# Substitutions in a minibinder against a Bacillota methyltransferase

The surface that this binder covers, on a methyltransferase from Bacillota, consists of an exposed β-strand, a helix beside it, and a short helical segment that runs into a loop. The binder is a 63-residue miniprotein. All structures and binding outcomes described here come from computation, not measurement.

Target sequence: MAHPALFPVQLAERLVRIFSRPGETVLDPFCGTGTALVAAQRLGRRAVGLDISAEYLALAEKRLREEGAEGYRLLLADARQLGEMLKETVGFCVTSPPYWDILNQKRTADKRERRHYGNLDEDLGLIGDYQEFLDTLVSVFRSVYGLLRPRAYCCIIVMDLRKKDCFFPLHMDLAGALKAEGFTLDDLIIWDRRREYNRLRPLGYPHVFRVNRVHEYLLIFQKR

Starting binder sequence: MVEIEREIVTKEEYEELSEKYFGNPKVKNANVIIGSDKDTVTILRLEYDEDTDKYYAKIYIIR

The two are predicted to dock like this:
């Protein structure tokens, strides 16, 4: 099973401090090992995290207990169930969704019927899988929108994706899709992850003309 | 994840637990971590069975 995306607690603390008030609930619908919840608790916010992995939530629980945190809840659930499960007003959402492969692997029972007839069929399969991934994210954030108080923010940390020859500009596609759900895109922040890799470098030169990625996007949405 | 206890509870007890952990008195199926110690993590599962009109509180552990 692939690891969920991780961001440093210091980034989460900065976002929580900027976009919420003490006492408000901070939600992470893909909380993994609980970095955003730790940040929220350190800053006097209440915290709710969801993850489908009991193992990640067990690690999050241990971590939050070691922090002395008492104002949090860890929900073992598929994030698509968020809107039916939680009825609490949320002051801020901050999250890094799992990568495409993780979401698709946990729902692969219906994928056994796919046929492969060369590169064109493979490309069409990847496009369909990406659209399903995007639709799933939209479903989750539609529920987040309903839980957010008026004027509250939702920060989504994403990286653009490449599978084989296909480039999927997730930050663009998700921003467009969530605007259609009622969110205002209030800001776009580029997170430079160059601490150990601060230069572009070729990948597979001279046979493949690509560079590594060293950045992620913080999409800052608001429910106006 | 291992179930160690299940109890049929009253509707009122169920709604109280459901409100406490989810801010929602009427969850159908939901799981929340309710505690931990050095060796285990404890999960409460609230489950409403529409066919029998029974409300369950189930306890699971992860070691």
């Amino acid at each position: 099973m692939a690891h969920p995306a991780l961001f440093p607690v210091q980034l989460a603390e900065r976002l929580v401090r900027i976009f919420s008030r003490p006492g408000e609930t901070v939600l992470d619908p893909f909380c993994g090992t609980g970095t955003a919840l730790v940040a929220a608790q350190r800053l006097g916010r209440r915290a709710v995290g969801l993850d489908i992995s009991a193992e990640y939530l067990a690690l999050a629980e241990k971590r939050l207990r070691e922090e002395g945190a008492e104002g949090y809840r860890l929900l073992l659930a598929d994030a698509r169930q968020l809107g039916e499960m939680l009825k609490e007003t949320v002051g801020f959402c901050v999250t890094s969704p799992p990568y495409w492969d993780i979401l698709n692997q946990k729902r692969t029972a219906d994928k056994r019927e796919r046929r492969h007839y060369g590169n064109l069929d493979e490309d069409l399969g990847l496009i369909g899988d990406y659209q399903e991934f995007l639709d799933t994210l939209v479903s989750v954030f539609r529920s987040v929108y309903g839980l957010l108080r008026p004027r509250a923010y939702c920060c989504i940390i994403v990286m653009d994706l490449r599978k084989k020859d296909c480039f999927f500009p997730l930050h663009m596609d998700l921003a467009g899709a969530l605007k259609a759900e009622g969110f205002t895109l209030d800001d776009l922040i580029i997170w430079d992850r160059r601490r150990e890799y601060n230069r572009l470098r070729p990948l597979g030169y001279p046979h493949v003309f690509r560079v590594n990625r060293v950045h992620e996007y913080l999409l800052i949405f608001q429910k106006r | 994840m291992v179930e160690i206890e299940r109890e049929i509870v009253t509707k009122e007890e169920y709604e109280e637990l459901s409100e406490k952990y989810f801010g929602n008195p009427k969850v159908k199926n939901a799981n929340v971590i309710i505690g931990s110690d050095k060796d285990t993590v404890t999960i409460l599962r609230l489950e409403y069975d529409e066919d029998t009109d029974k409300y369950y509180a189930k306890i699971y552990i992860i070691r």

The target's strand spans R73 to L76, and the binder's second strand pairs with it through backbone hydrogen bonds from N31 and I33. On one side, the target's helix presents A54, L57, A58, E61 and R65. On the other lie the target's E84, M85 and K87, met by the end of the binder's first helix and the following loop. Each mutant is compared with the parent, the best design at that point.

## 1. A30G

Bearing the A30G substitution, the binder is predicted to bind the target more strongly. A30, in the binder's second strand, rests against the target's M85, whereas glycine only grazes it. The contacts do not explain the gain, although glycine's backbone freedom may help the strand settle. A30G is carried forward.

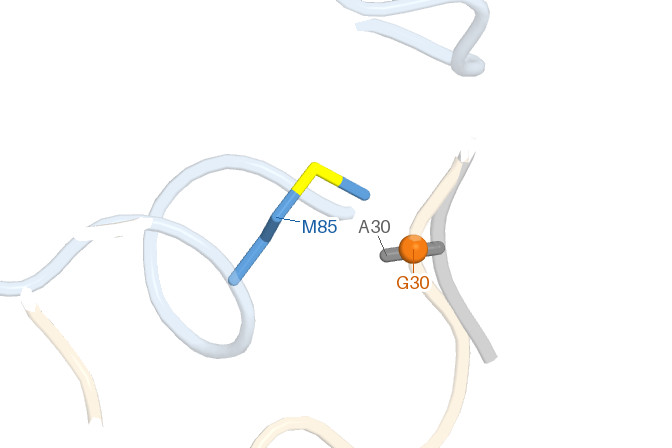
A30G beside the target's M85, with the old side chain in gray, the new in orange and target residues in blue. Dashes in these pictures mark polar contacts in a single prediction; the text counts only contacts that most of the models share.

## 2. I62N

The binder bearing I62N underperforms the parent in the prediction. Both side chains, in the binder's fourth strand, touch the target's A54, but the smaller, polar asparagine is probably a poorer cover for a methyl group. The binder's S36 also loses its hydrogen bond to the target's E61. The parent is kept.

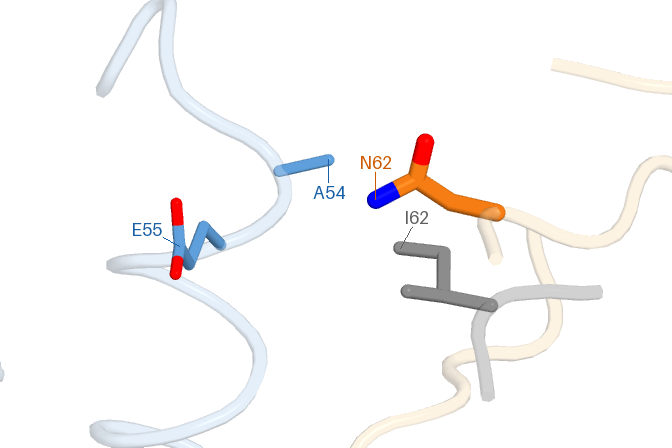
I62N with the target's A54 and E55.

## 3. M1T

Against the target, the M1T form is predicted to perform worse than the parent. The binder's N-terminal methionine lies against the target's L76, while threonine makes no lasting contact. A long, flexible, nonpolar side chain seems better able to reach this leucine, and M1 stays.

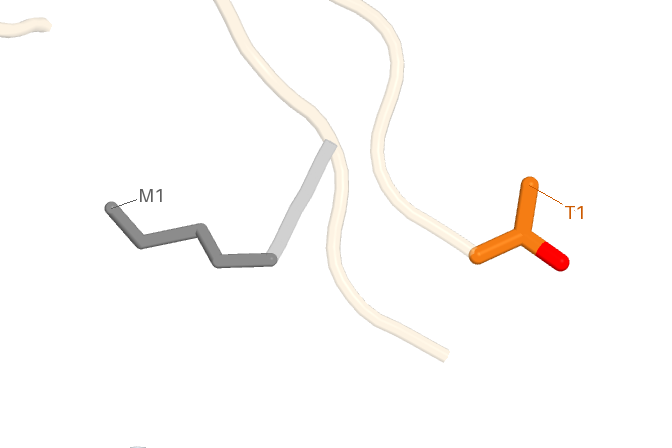
M1T, with the old binder laid onto the new pose and no target residue close enough to draw.

## 4. K20F and S36N

The K20F/S36N mutant is expected to engage the target far less strongly than the parent does. In the parent, K20 of the first helix just brushes the target's R73, and S36 of the second strand hydrogen-bonds to the target's E61. The mutant cannot be placed reliably, so its contacts are unknown. Asparagine may fit poorly where serine sits, but either substitution could be responsible, and neither is kept.

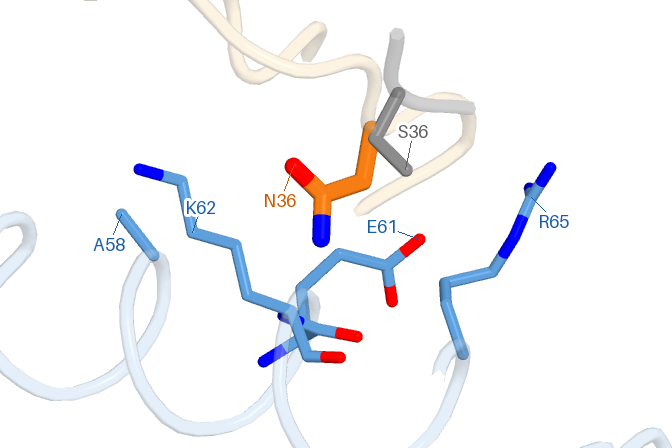
S36N laid onto the parent's pose, with the target's A58, E61, K62 and R65.

## 5. G30Y and S36W

G30Y and S36W, when placed in the parent, shift predicted binding sharply for the worse. Two small binder residues, G30 near the target's M85 and S36 against its E61, give way to bulky aromatics, and no dependable binding arrangement emerges. Crowding at either site is plausible. Both substitutions are discarded.

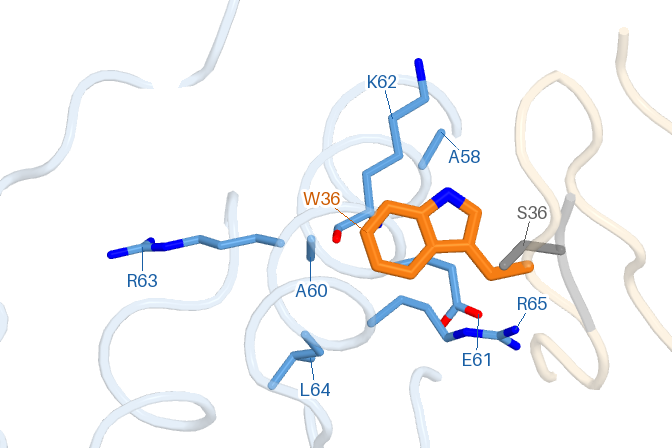
S36W laid onto the parent's pose, with the target's A58 and A60 through R65.

## 6. G23D and N31S

Bearing G23D and N31S, the binder is predicted to bind less strongly. G23, in a binder loop, lightly touches the target's R73, K87 and E88; aspartate there brings a negative charge close to E88. At binder position 31, serine preserves the backbone pairing and contact with the target's L76 but lacks asparagine's additional hydrogen bond to that backbone.

Elsewhere, the binder's I62 gains contact with the target's A58, while its F22 loses a backbone hydrogen bond to the target's K87. Charge repulsion and lost bonds could both contribute, and the parent stands.

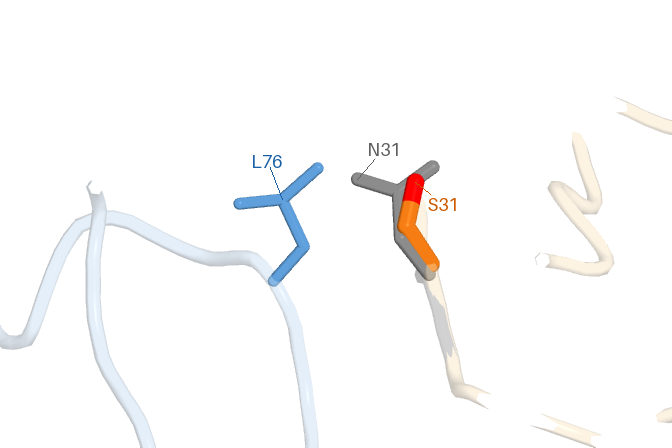
N31S with the target's L76.

## 7. G35R

The binder bearing G35R falls far short of the parent in the prediction. Like glycine, arginine at this second-strand position only skims the target's E61, forming no salt bridge. Meanwhile the binder's M1 leaves the target's L76, and its Y21 and S36 lose hydrogen bonds to the target's R73 and E61, respectively. Such scattered losses suggest that the long side chain disturbs the seating of the whole binder. G35 stays.

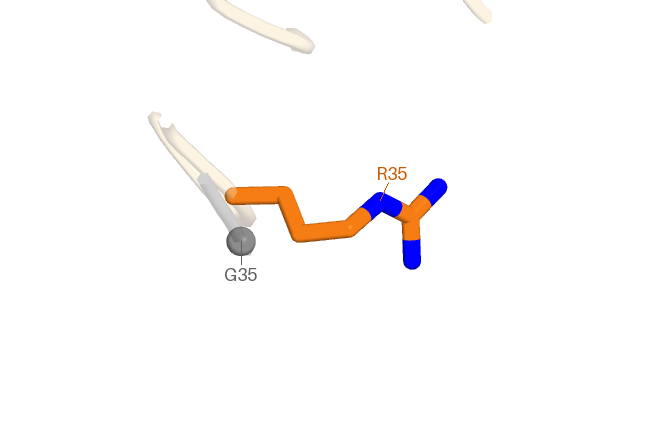
G35R, with no target residue close enough to draw.

## 8. K20F and I62A

Against the target, the K20F/I62A form is predicted to perform far worse than the parent. Phenylalanine removes a binder charge near the target's R73, and alanine shortens the side chain that covered the target's A54. The modelled complex is too uncertain to interpret. K20F also appears in mutant 4, which makes it a suspect, but it is not tested alone. The pair is dropped.

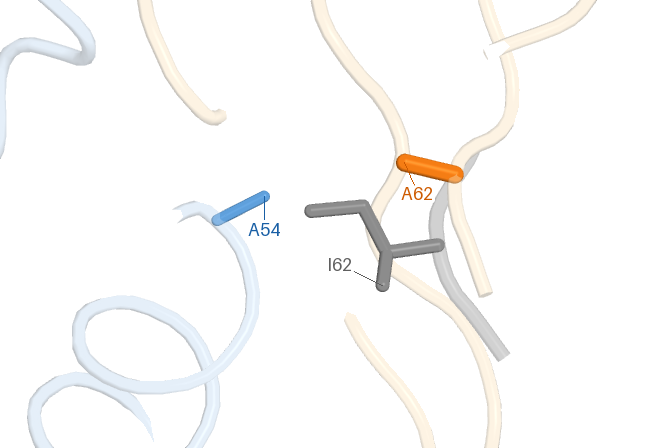
I62A with the target's A54.

## 9. V41I and I62H

The V41I/I62H mutant is expected to engage the target more strongly than the parent does. V41, in the binder's third strand, touches the target's A58 and E61; isoleucine keeps the A58 contact. Histidine takes over the contact with the target's A54. No new partner appears, so the gain may reflect a closer fit of the longer chain or the flat ring over these alanines. The two contributions cannot be separated, and both substitutions are carried forward.

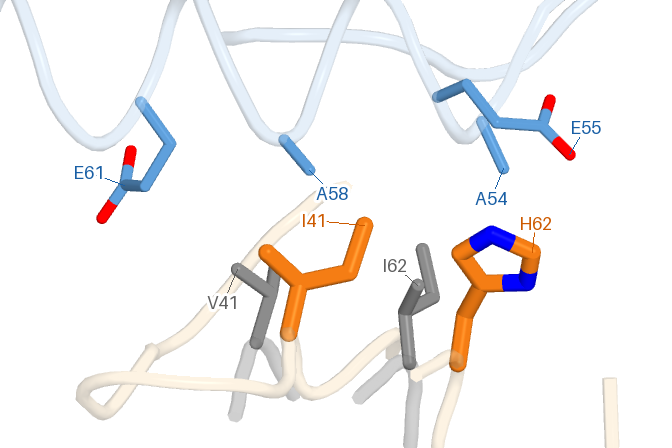
V41I and I62H with the target's A54, E55, A58 and E61.

## 10. E19Q and V27L

E19Q and V27L, when placed in the parent, shift predicted binding favorably. Neither glutamate nor glutamine at position 19 of the binder's first helix holds a contact with the target. In the binder's loop, leucine lies against the target's M85, as valine did. Its longer reach may suit the nonpolar methionine, though removing a negative charge could also help. Both enter the parent.

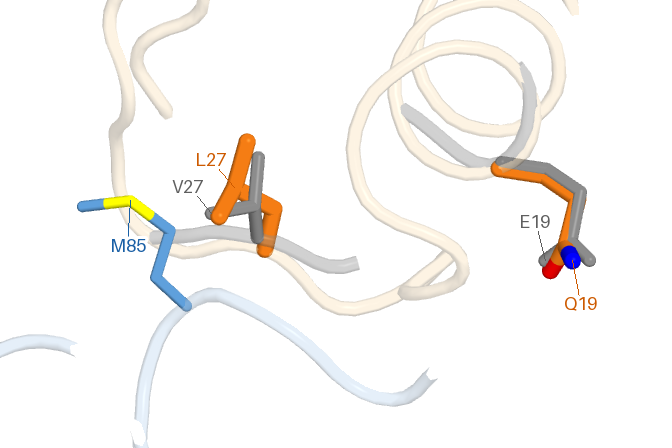
V27L and E19Q, with the target's M85.

## 11. H62F

Bearing H62F, the binder has about the same predicted binding strength. Phenylalanine retains histidine's contact with the target's A54 and also reaches its E55, without evident benefit. Because the two rings perform alike while asparagine fared worse than isoleucine, broad coverage of A54 may matter more than polarity alone. H62 is retained.

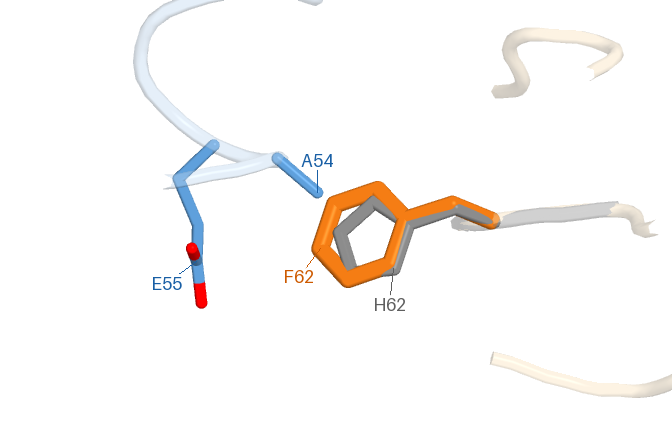
H62F with the target's A54 and E55.

## 12. L27N and I41H

The binder bearing L27N and I41H underperforms the parent by a wide margin in the prediction. In the parent, L27 covers the target's M85 and I41 lies against its A58 and E61. The mutant has no trustworthy placement. Making two aliphatic contacts polar probably costs hydrophobic burial, but the share of each is unknown. Neither substitution is kept.

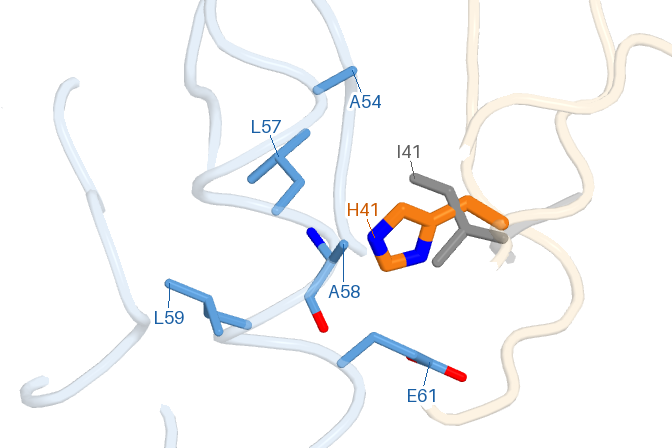
I41H laid onto the parent's pose, with the target's A54, L57, A58, L59 and E61.

## 13. L27F

Against the target, the L27F form is predicted to perform far worse than the parent. The ring keeps leucine's contact with the target's M85 and adds its E84, but the binder's F22 loses the backbone hydrogen bond to the target's K87. The rigid ring may displace the neighboring backbone, illustrating that an added contact need not improve an interface. L27 stays.

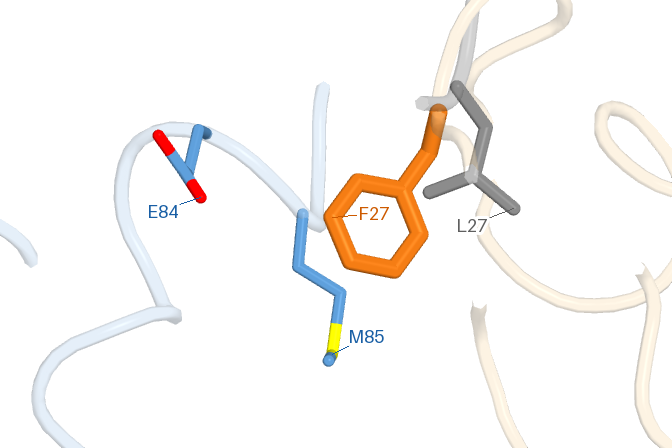
L27F with the target's E84 and M85.

## 14. F22L and L27K

The F22L/L27K mutant is expected to engage the target far less strongly than the parent does. F22, in the binder's first helix, lies against the target's L75 and M85, and the binder's L27 shares M85. The mutant yields no credible bound arrangement. Shrinking one side chain and charging the other could each disrupt this nonpolar cluster, and the parent is unchanged.

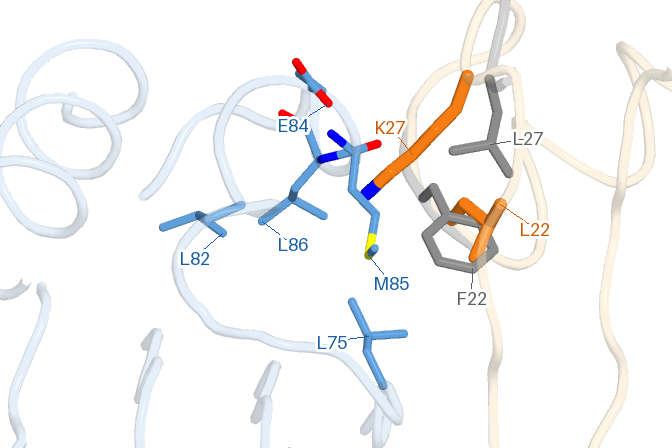
F22L and L27K laid onto the parent's pose, with the target's L75, L82, E84, M85 and L86.

## 15. F22V and I33Y

F22V and I33Y, when placed in the parent, greatly weaken predicted binding. The binder's I33 pairs with the backbone of the target's L74 and nestles among its L57, E61 and L74 side chains. Tyrosine may be too large there, while valine may be too short to replace F22 over the target's L75 and M85. The mutant's position on the target is unresolved, so both ideas remain inferences. Neither substitution is retained.

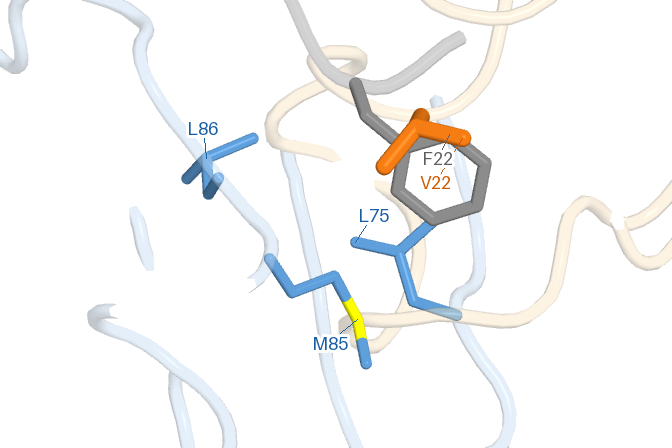
F22V laid onto the parent's pose, with the target's L75, M85 and L86.

## 16. K20R and V32A

Bearing K20R and V32A, the binder is predicted to bind far less strongly. The binder's R20 gains a backbone hydrogen bond to the target's R73, but its Y21 loses one, and its F22 loses the bond to the target's K87. In the second strand, V32 sits firmly against the target's L75, whereas alanine only grazes L74 and L75. A new contact between the binder's N24 and the target's M85 does not compensate. A gap over L75 is a plausible cause, though K20R may contribute. The parent is kept.

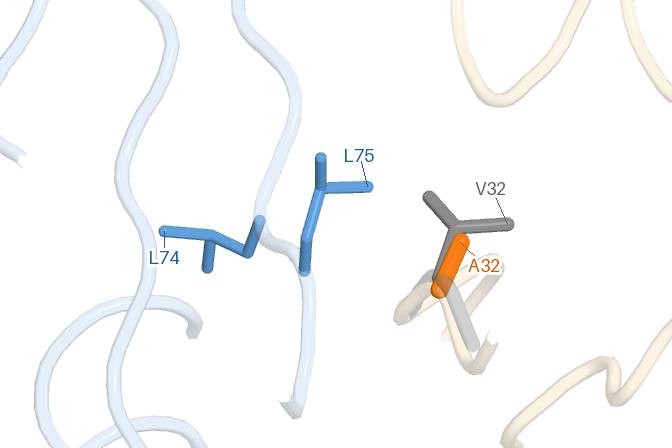
V32A with the target's L74 and L75.

## The resulting design

The best design is mutant 10, which carries E19Q, V27L, A30G, V41I and I62H. It is predicted to bind far better than the starting binder, and its interface is modelled with confidence.

Final binder sequence: MVEIEREIVTKEEYEELSQKYFGNPKLKNGNVIIGSDKDTITILRLEYDEDTDKYYAKIYIHR

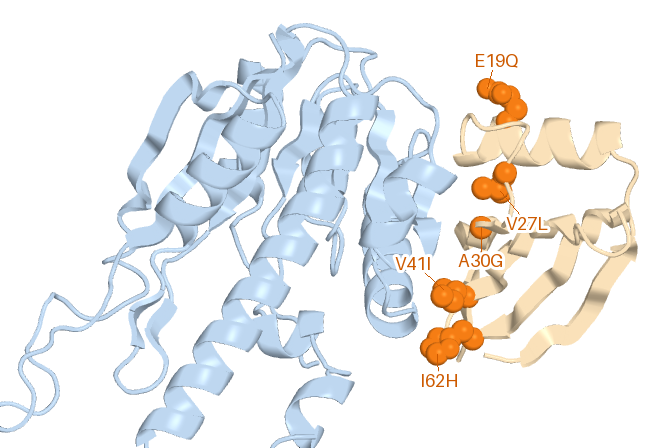
The final complex, with the target in pale blue, the binder in pale orange and side chains that differ from the start as orange spheres.

## What this target wants from a binder

The predictions favor a binder strand paired with the target's L74 and L76, with N31 adding a hydrogen bond and V32 and I33 supplying branched nonpolar side chains. The binder's M1 covers the target's L76. Around the target's L75 and M85, they favor an aromatic F22 and an aliphatic residue such as leucine at binder position 27, with glycine at 30. Hydrogen bonds from the binder's Y21, F22 and N24 secure this side, and the one from F22 to the target's K87 is missing in several poorer mutants.

Over the target's helix, the favored designs have a branched aliphatic residue at binder position 41, a histidine or phenylalanine ring at 62, and a small serine at 36 that can hydrogen-bond to the target's E61 or R65.

The single substitutions argue against phenylalanine at binder position 27, arginine at 35, threonine at 1 and asparagine at 62. The paired substitutions argue more tentatively against shrinking the binder's F22 or V32, adding bulk at 30, 33 or 36, placing phenylalanine at 20, making 27 or 41 polar, and bringing a negative charge near the target's E88.